A phenylalanine on a helix, flanked by leucines and an arginine and lying near a β-strand, marked the site addressed on ferrous iron transport protein A from an Acidobacteriota bacterium. The binder was a nanobody. All structures and binding effects described here were computed, and none was measured. Residues were numbered sequentially along each chain, not by an antibody convention.

Target sequence: MTLSRVDSGEVTLKAIRGGRGLRARLYSFGLTPGARFSVLRREGCGRLMIRVRDSVFALGQGMAEKMVVE

Starting nanobody: QVQLVESGGGSVQAGGSLRLSCAASGSTSRIKIYGWFRQAPGKEREGVAALIKDIDMFYYADSVKGRFTVSLDNAKNTVYLQMNSLKPEDTALYYCAAAKVASPSPLSPSIYSYWGQGTQVTVSA

Backbone model:
């Protein structure tokens, strides 16, 4: 499923739907295939709060729809 | 080159709201990241919020999470900082910054190449 459908919990990244430039950018933040990370909550604006290792940030719906998780 | 001009600063009482704007001009299509920074008297400049354009990623300092929201109007090349539930400790000179290279440390001032001149925000108790 895509990350945009997850409300909370731990997920594992399977793939990123996008070109190599987009994928390389996300890889630099630790979002590589096989990475485990947490979805903390969905904000009122629709942005998704996630924690990757020690970093917490918000992700927009457009990017979350391109991320395949299990 | 890139020019950044902040506006929207002012005085407000605690609990109030302000919206800062940062109009970007010049070669803005290559900008990958925008950041908001602030500096209070006697303190070091600190990162407040950042937006990474191409991956739709948003960062906030712990002190402002849940109160501040950064956004971009791409058609106007204008970055906003919506500041709600303001506290006296938010009093500072606020700067807009931009870079053509994104970094995993988006709240570090050292990654930014372009800076505005700042807009003052003053929050009274």
């Amino acid at each position: 499923m895509t990350l945009s459908r997850v409300d909370s919990g731990e997920v594992t990244l399977k793939a990123i739907r996008g070109g190599r430039g987009l994928r390389a950018r996300l890889y630099s933040f630790g979002l590589t295939p096989g990475a485990r990370f947490s979805v903390l909550r969905r904000e009122g604006c629709g942005r998704l709060m996630i924690r990757v290792r020690d970093s917490v940030f918000a992700l927009g719906q457009g990017m979350a729809e391109k991320m395949v998780v299990e | 080159q890139v020019q950044l001009v902040e506006s929207g600063g002012g005085s407000v009482q605690a609990g109030g709201s302000l919206r800062l704007s940062c109009a970007a001009s010049g070669s803005t299509s290559r900008i990958k990241i925008y950041g908001w920074f602030r500096q209070a008297p006697g303190k070091e400049r600190e990162g407040v919020a950042a937006l990474i354009k191409d991956i739709d990623m948003f960062y906030y300092a712990d002190s402002v999470k849940g109160r501040f929201t950064v956004s971009l109007d791409n058609a106007k090349n204008t970055v906003y900082l919506q500041m709600n539930s303001l506290k006296p400790e938010d009093t500072a000179l606020y700067y807009c910054a931009a870079a053509k290279v994104a970094s995993p440390s988006p709240l570090s001032p050292s990654i930014y190449s372009y800076w505005g001149q700042g807009t003052q925000v003053t929050v009274s108790a």

In the starting model, CDR2 supplied most of the interface. The binder's Ile55 lay against target Leu22, Arg25, Leu26 and Phe29, and its Phe58 formed a backbone hydrogen bond with Ala58 of the target strand. Binder framework residues Tyr60 and Val70 hydrogen-bonded to target Arg47. Each mutant was made from, and compared with, the best design so far, termed the template.

D56E + A102L was predicted to be deleterious. In the template, Asp56 of CDR2 had made a backbone hydrogen bond to target Gly60, and Ala102 of CDR3 had rested on target Arg25. Both changes added bulk, but the mutant could not be placed reliably on the target, so neither could be singled out.

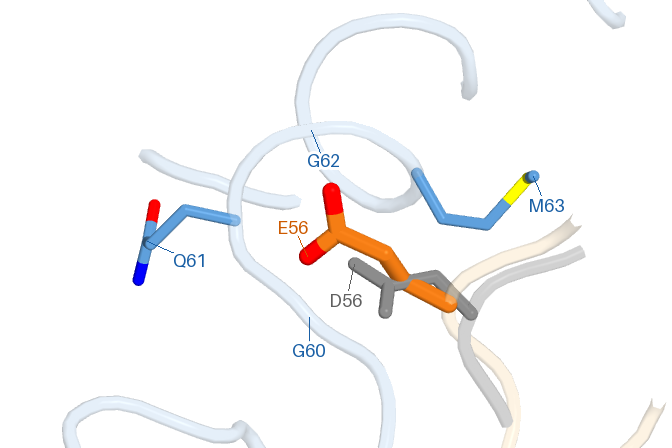
D56E beside target Gly60, Gln61, Gly62 and Met63, with the old side chain in gray, the new one in orange and target residues in blue. Dashes in these pictures mark polar contacts in a single prediction; the text goes by what most predictions agree on, which may be fewer bonds.

K32I + F58D was disfavored by the calculation. It removed a positive charge in CDR1 that had sat near target Arg25, but also replaced the binder ring lying against target Arg47 and Ala58 with a short carboxylate. No dependable complex emerged. Loss of the ring was a plausible cause, though it was not tested alone.

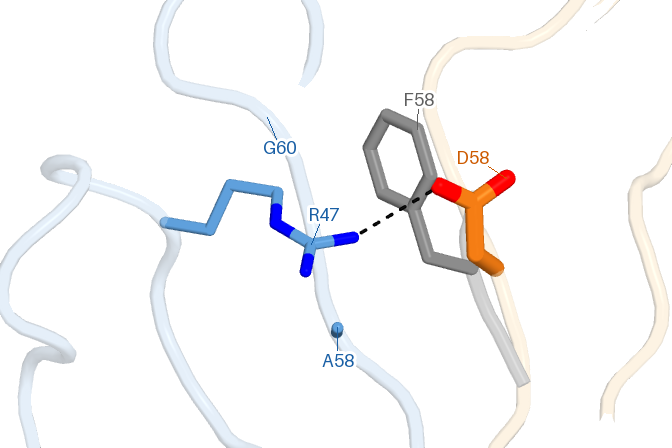
F58D with target Arg47, Ala58 and Gly60.

D56E + Y59V was predicted to bind more tightly and became the template. The binder's Glu56 kept the backbone hydrogen bond to target Gly60 and added one to the backbone of Gly62, at the start of a helix, where an acidic side chain is often well suited. Binder Val59 still touched target Phe57 but gave up the tyrosine's contact with Phe29. The longer reach of glutamate may have supplied the gain, although the two changes were not separated.

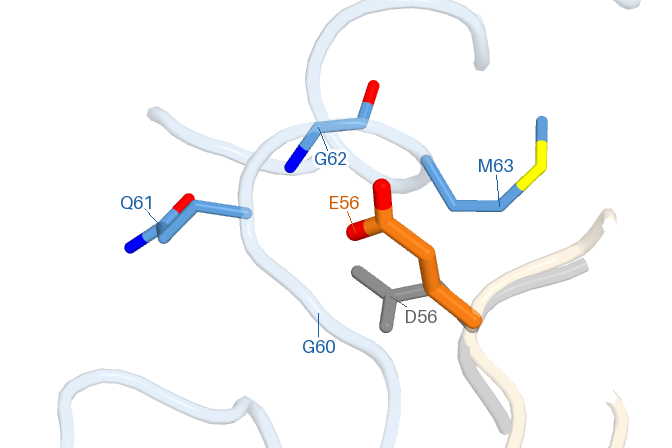
D56E with target Gly60 through Met63.

K32E + F58Y + V59Y + P104R was favored by the calculation, and all four changes were carried forward. Binder Lys32 had lacked a stable contact in this template, whereas Glu32 formed a salt bridge with target Arg25. In CDR3, Pro104 had only grazed target Ser28 and Phe29, while Arg104 hydrogen-bonded to the Ser28 backbone and lay against Phe29, at the price of approaching the like-charged target Arg53. Binder Tyr58 and the restored Tyr59 kept their predecessors' contacts, and Met57 lost its contact with target Leu59. The new polar interactions offered the likeliest explanation.

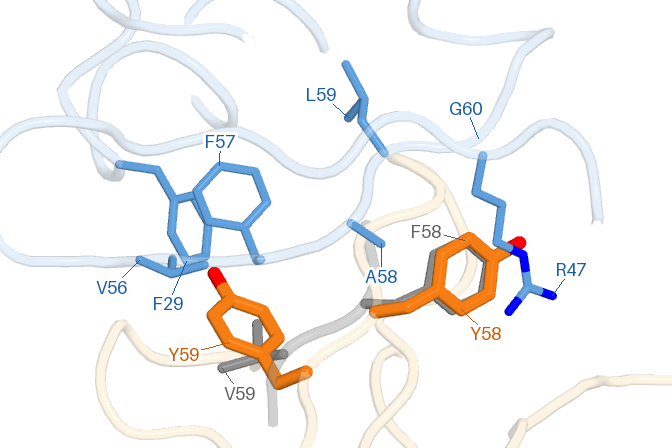
F58Y and V59Y with target Phe29, Arg47 and Val56 through Gly60.

D54N + Y58R + Y59D + S103G was predicted to be severely damaging. The binder's Asp54 had formed a salt bridge with target Arg25, Tyr58 and Tyr59 had covered the target strand, and Ser103 had brushed target Phe29. The mutant had no well-defined position on the target. Exchanging both rings for charged side chains, including an arginine beside target Arg47, probably contributed.

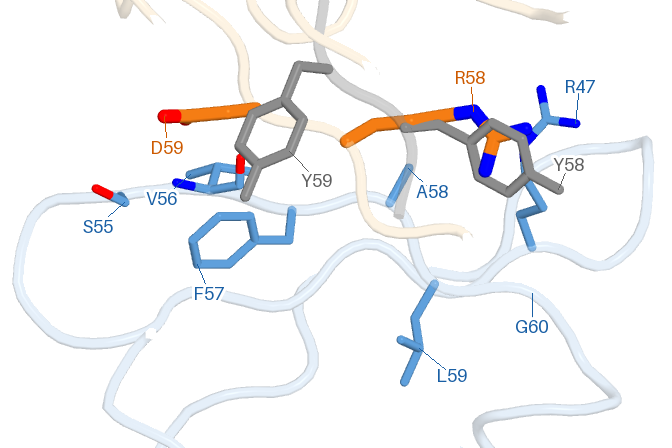
Y58R and Y59D with target Arg47 and Ser55 through Gly60.

Y58F + R104K was predicted to bind more weakly. Binder Phe58 reproduced the contacts of tyrosine. Lys104 remained on target Phe29 and near Arg53 but lacked the hydrogen bond to the Ser28 backbone. This suggested that arginine's guanidinium offered more than positive charge, although a contribution from the tyrosine hydroxyl could not be excluded.

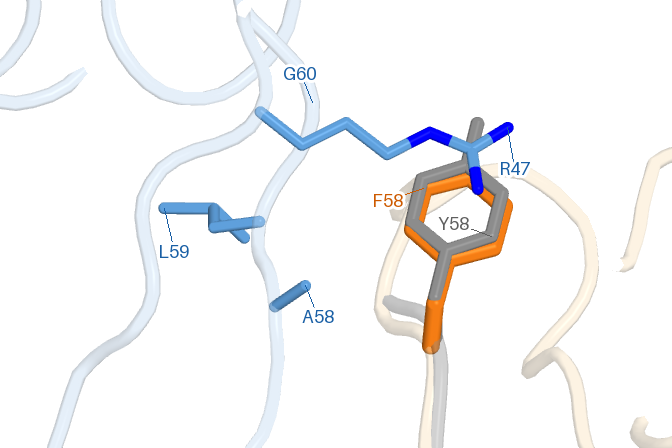
Y58F with target Arg47, Ala58, Leu59 and Gly60.

Y58T + R104F was strongly disfavored by the calculation. Threonine offered far less surface than the binder's Tyr58 had presented to target Arg47 and Ala58, and phenylalanine could not replace the side-chain hydrogen bonding of Arg104. With no trustworthy model of the complex, these explanations remained inferences.

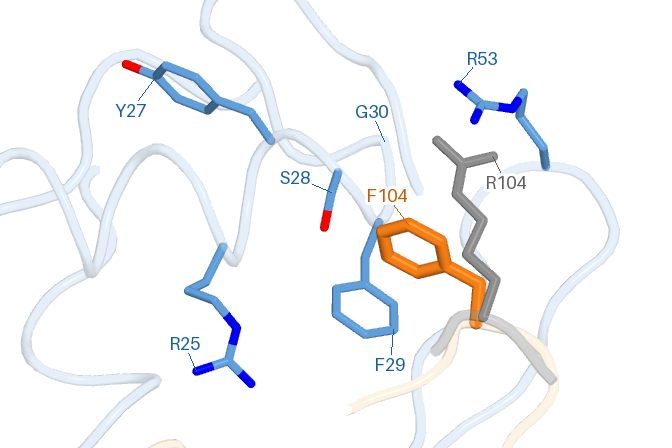
R104F, laid onto the template's pose, with target Arg25, Ser28, Phe29, Arg53 and neighboring residues.

For Y58W + R104Y, the predicted effect was highly deleterious, and the binding mode was unresolved. Binder position 58 stayed aromatic, so a ring there was not sufficient. Tryptophan may have been too large beside target Arg47, or tyrosine may have been a poor substitute for arginine against target Ser28 and Phe29.

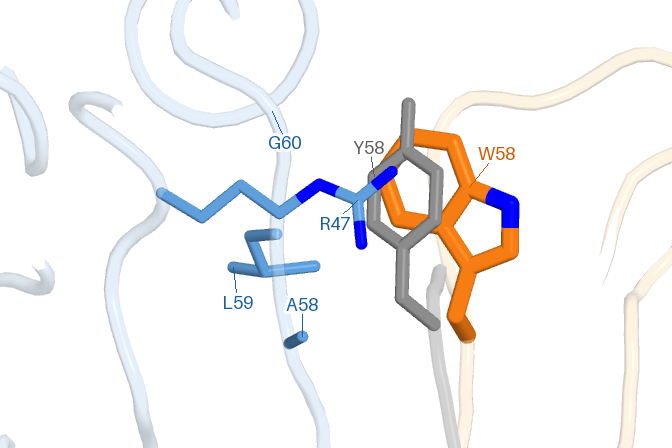
Y58W with target Arg47, Ala58, Leu59 and Gly60.

I55L was predicted to be highly advantageous and gave the next template. Like the isoleucine, binder Leu55 lay against target Arg25, Leu26 and Phe29. It no longer touched target Met63, while the neighboring binder Glu56 gained a hydrogen bond to that residue's backbone. Moving the branch point one carbon outward may have let CDR2 seat better in this hydrophobic patch. The gain belonged to this single change, although the contacts only partly explained its size.

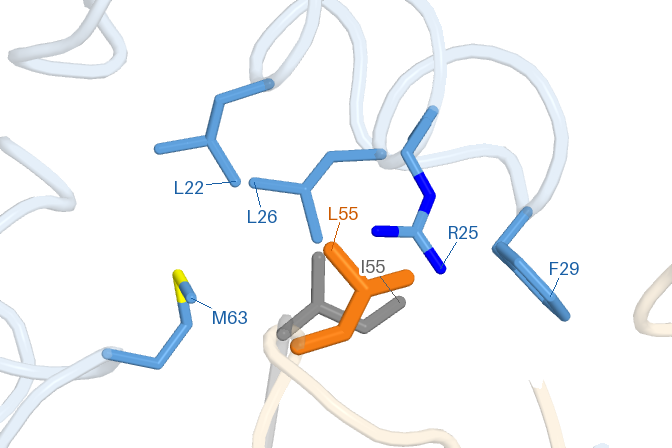
I55L among target Leu22, Arg25, Leu26, Phe29 and Met63.

K53Y was predicted to be neutral and was not retained. Neither lysine nor tyrosine at this CDR2 position made lasting contact with the target, which fitted the indifference to charge and shape.

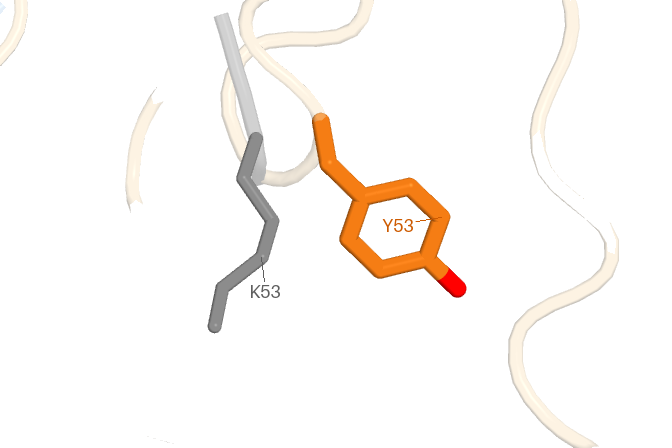
K53Y, with no target residue close enough to be drawn.

I33T + K100N was predicted to be beneficial and was incorporated into the template. Neither binder position, in CDR1 and CDR3 respectively, engaged the target consistently before or after, and the only difference at the interface was that binder Glu56 ceased to pack against target Gly60. The contacts did not explain the gain. An indirect effect on loop shape or overall charge was possible.

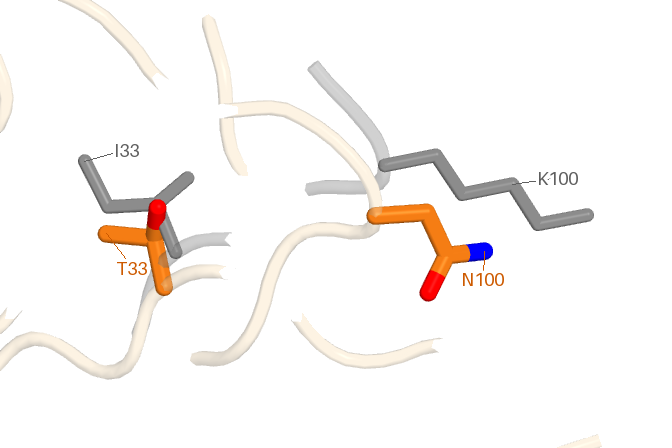
I33T and K100N, with no target residue near enough to be shown.

A102L left predicted binding essentially unchanged and was set aside. The binder's leucine packed against target Arg25 and Phe29, which alanine had only skimmed, but binder Arg104 lost its hydrogen bond to the Ser28 backbone. The two effects may have cancelled.

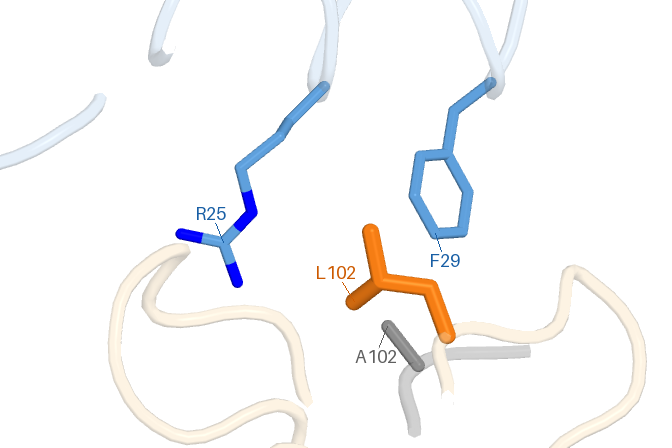
A102L with target Arg25 and Phe29.

I31V + I52V + D54E + R104P was predicted to be harmful. Binder Glu54 formed a salt bridge with target Arg25, which Asp54 only grazed in this template, and Ala102 settled onto target Phe29. However, the smaller binder Val52 lost the isoleucine's contact with Phe29, and Pro104 touched that ring without hydrogen-bonding to target Ser28. Binder position 31 remained out of steady contact. The losses apparently outweighed the new salt bridge.

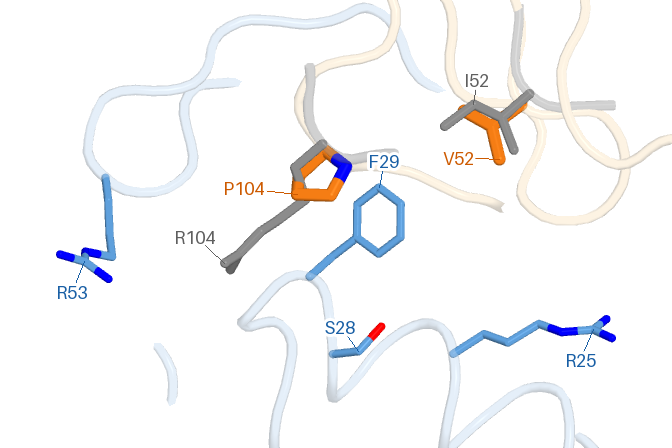
R104P and I52V with target Arg25, Ser28, Phe29 and Arg53.

D54G + M57D was predicted to bind much more weakly, and no convincing complex was obtained. The binder's Asp54 had been only lightly engaged, whereas its Met57 had packed against target Phe29 and Phe57. Placing a carboxylate against these rings would be costly and was the likelier cause, though glycine could also have loosened the loop.

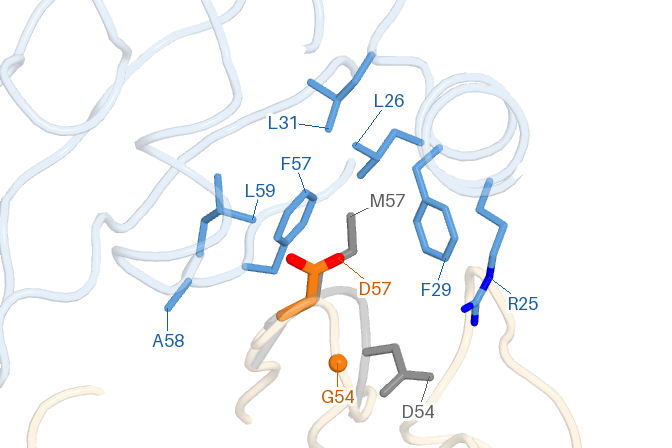
M57D and D54G, laid onto the template's pose, with target Arg25, Leu26, Phe29, Phe57 and nearby residues.

D54F + Y58F + Y59T + R104E was heavily disfavored by the calculation. Binder Phe54 packed against target Arg25, Phe58 and Thr59 retained their contacts with the target strand, and Glu104 formed a salt bridge with target Arg53. Yet the hydrogen bonds from binder position 104 to target Ser28 and from binder Glu56 to target Gly62 both disappeared. Those bonds to the target backbone may have been worth more than the new contacts.

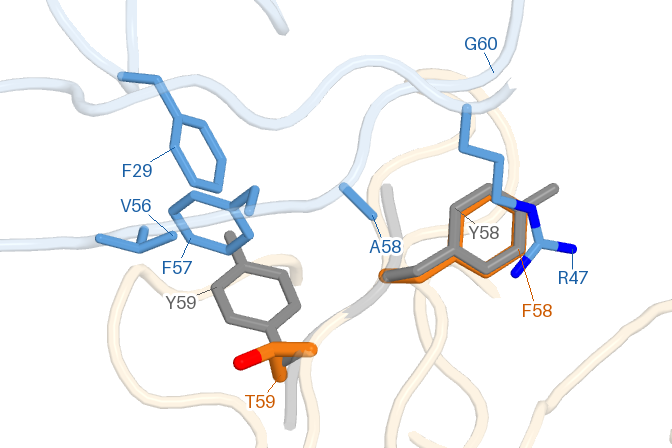
Y58F and Y59T with target Phe29, Arg47, Val56, Phe57, Ala58 and Gly60.

D54T was predicted to be tolerated, with no clear gain, and the template was kept. The binder's threonine hydrogen-bonded to target Arg25, replacing the aspartate's marginal contacts with Arg25 and Met63. A negative charge thus seemed dispensable here, perhaps because binder Glu32 already paired with that arginine.

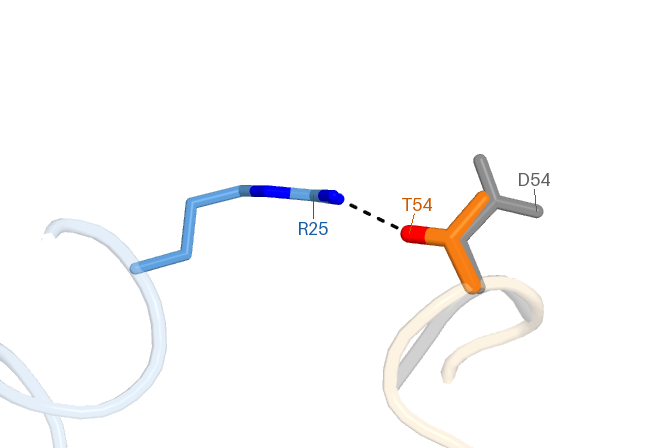
D54T with target Arg25.

Y59R + S103L was predicted to be very harmful. Binder Arg59 still lay on target Phe57, and Leu103, like serine, only brushed target Phe29, so the contacts did not account for the drop. A charge against a hydrophobic surface or added bulk in CDR3 could each have been responsible.

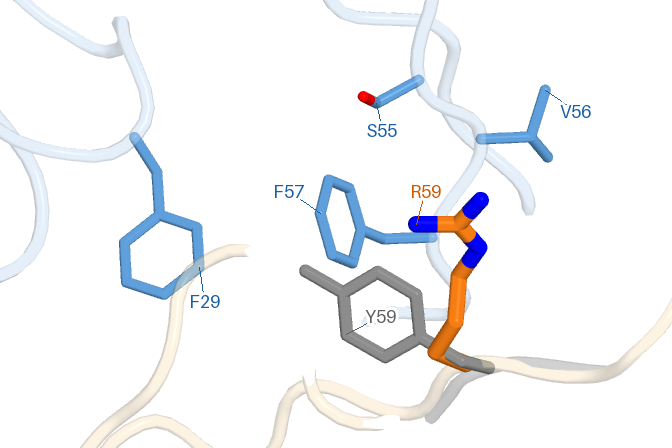
Y59R with target Phe29, Ser55, Val56 and Phe57.

The best design overall was the template established by I33T + K100N. It differed from the start by K32E + I33T + I55L + D56E + F58Y + K100N + P104R, gave a confidently modelled interface, and was predicted to bind far more tightly.

Final nanobody: QVQLVESGGGSVQAGGSLRLSCAASGSTSRIETYGWFRQAPGKEREGVAALIKDLEMYYYADSVKGRFTVSLDNAKNTVYLQMNSLKPEDTALYYCAAANVASRSPLSPSIYSYWGQGTQVTVSA

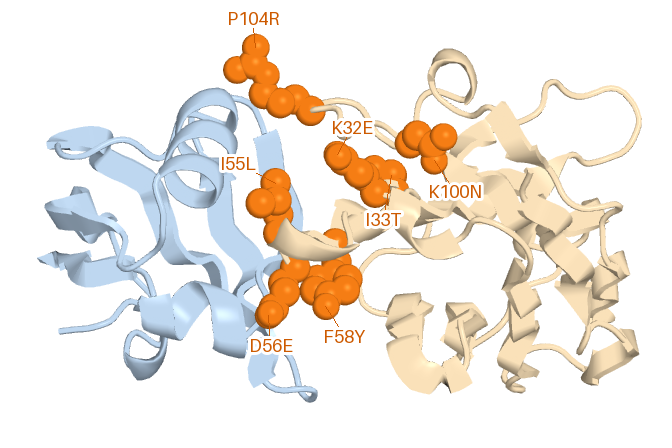
The final complex, with the target in pale blue, the binder in pale orange and side chains differing from the start as orange spheres.

The predictions favored a binder that covered target Phe29 and its neighbors with hydrophobic CDR2 side chains: Ile52, Met57 and, with the clearest evidence, leucine at position 55. Along the target strand, the preferred designs had tyrosine or phenylalanine at binder position 58, backbone-bonded to target Ala58, and tyrosine or valine at 59 against target Phe57, while framework Tyr60 and Val70 held target Arg47. The favored polar groups were binder Glu32 opposite target Arg25, Glu56 at the backbone of target Gly62 and Met63, and Arg104 at the backbone of target Ser28.

The calculations argued against charged residues at binder positions 57 to 59, threonine or tryptophan at 58, and replacement of Arg104, although all of these were tested only alongside other changes. Additional contacts from binder positions 54 and 102 brought no predicted benefit, and no mutant that gave up a hydrogen bond to the target backbone was favored.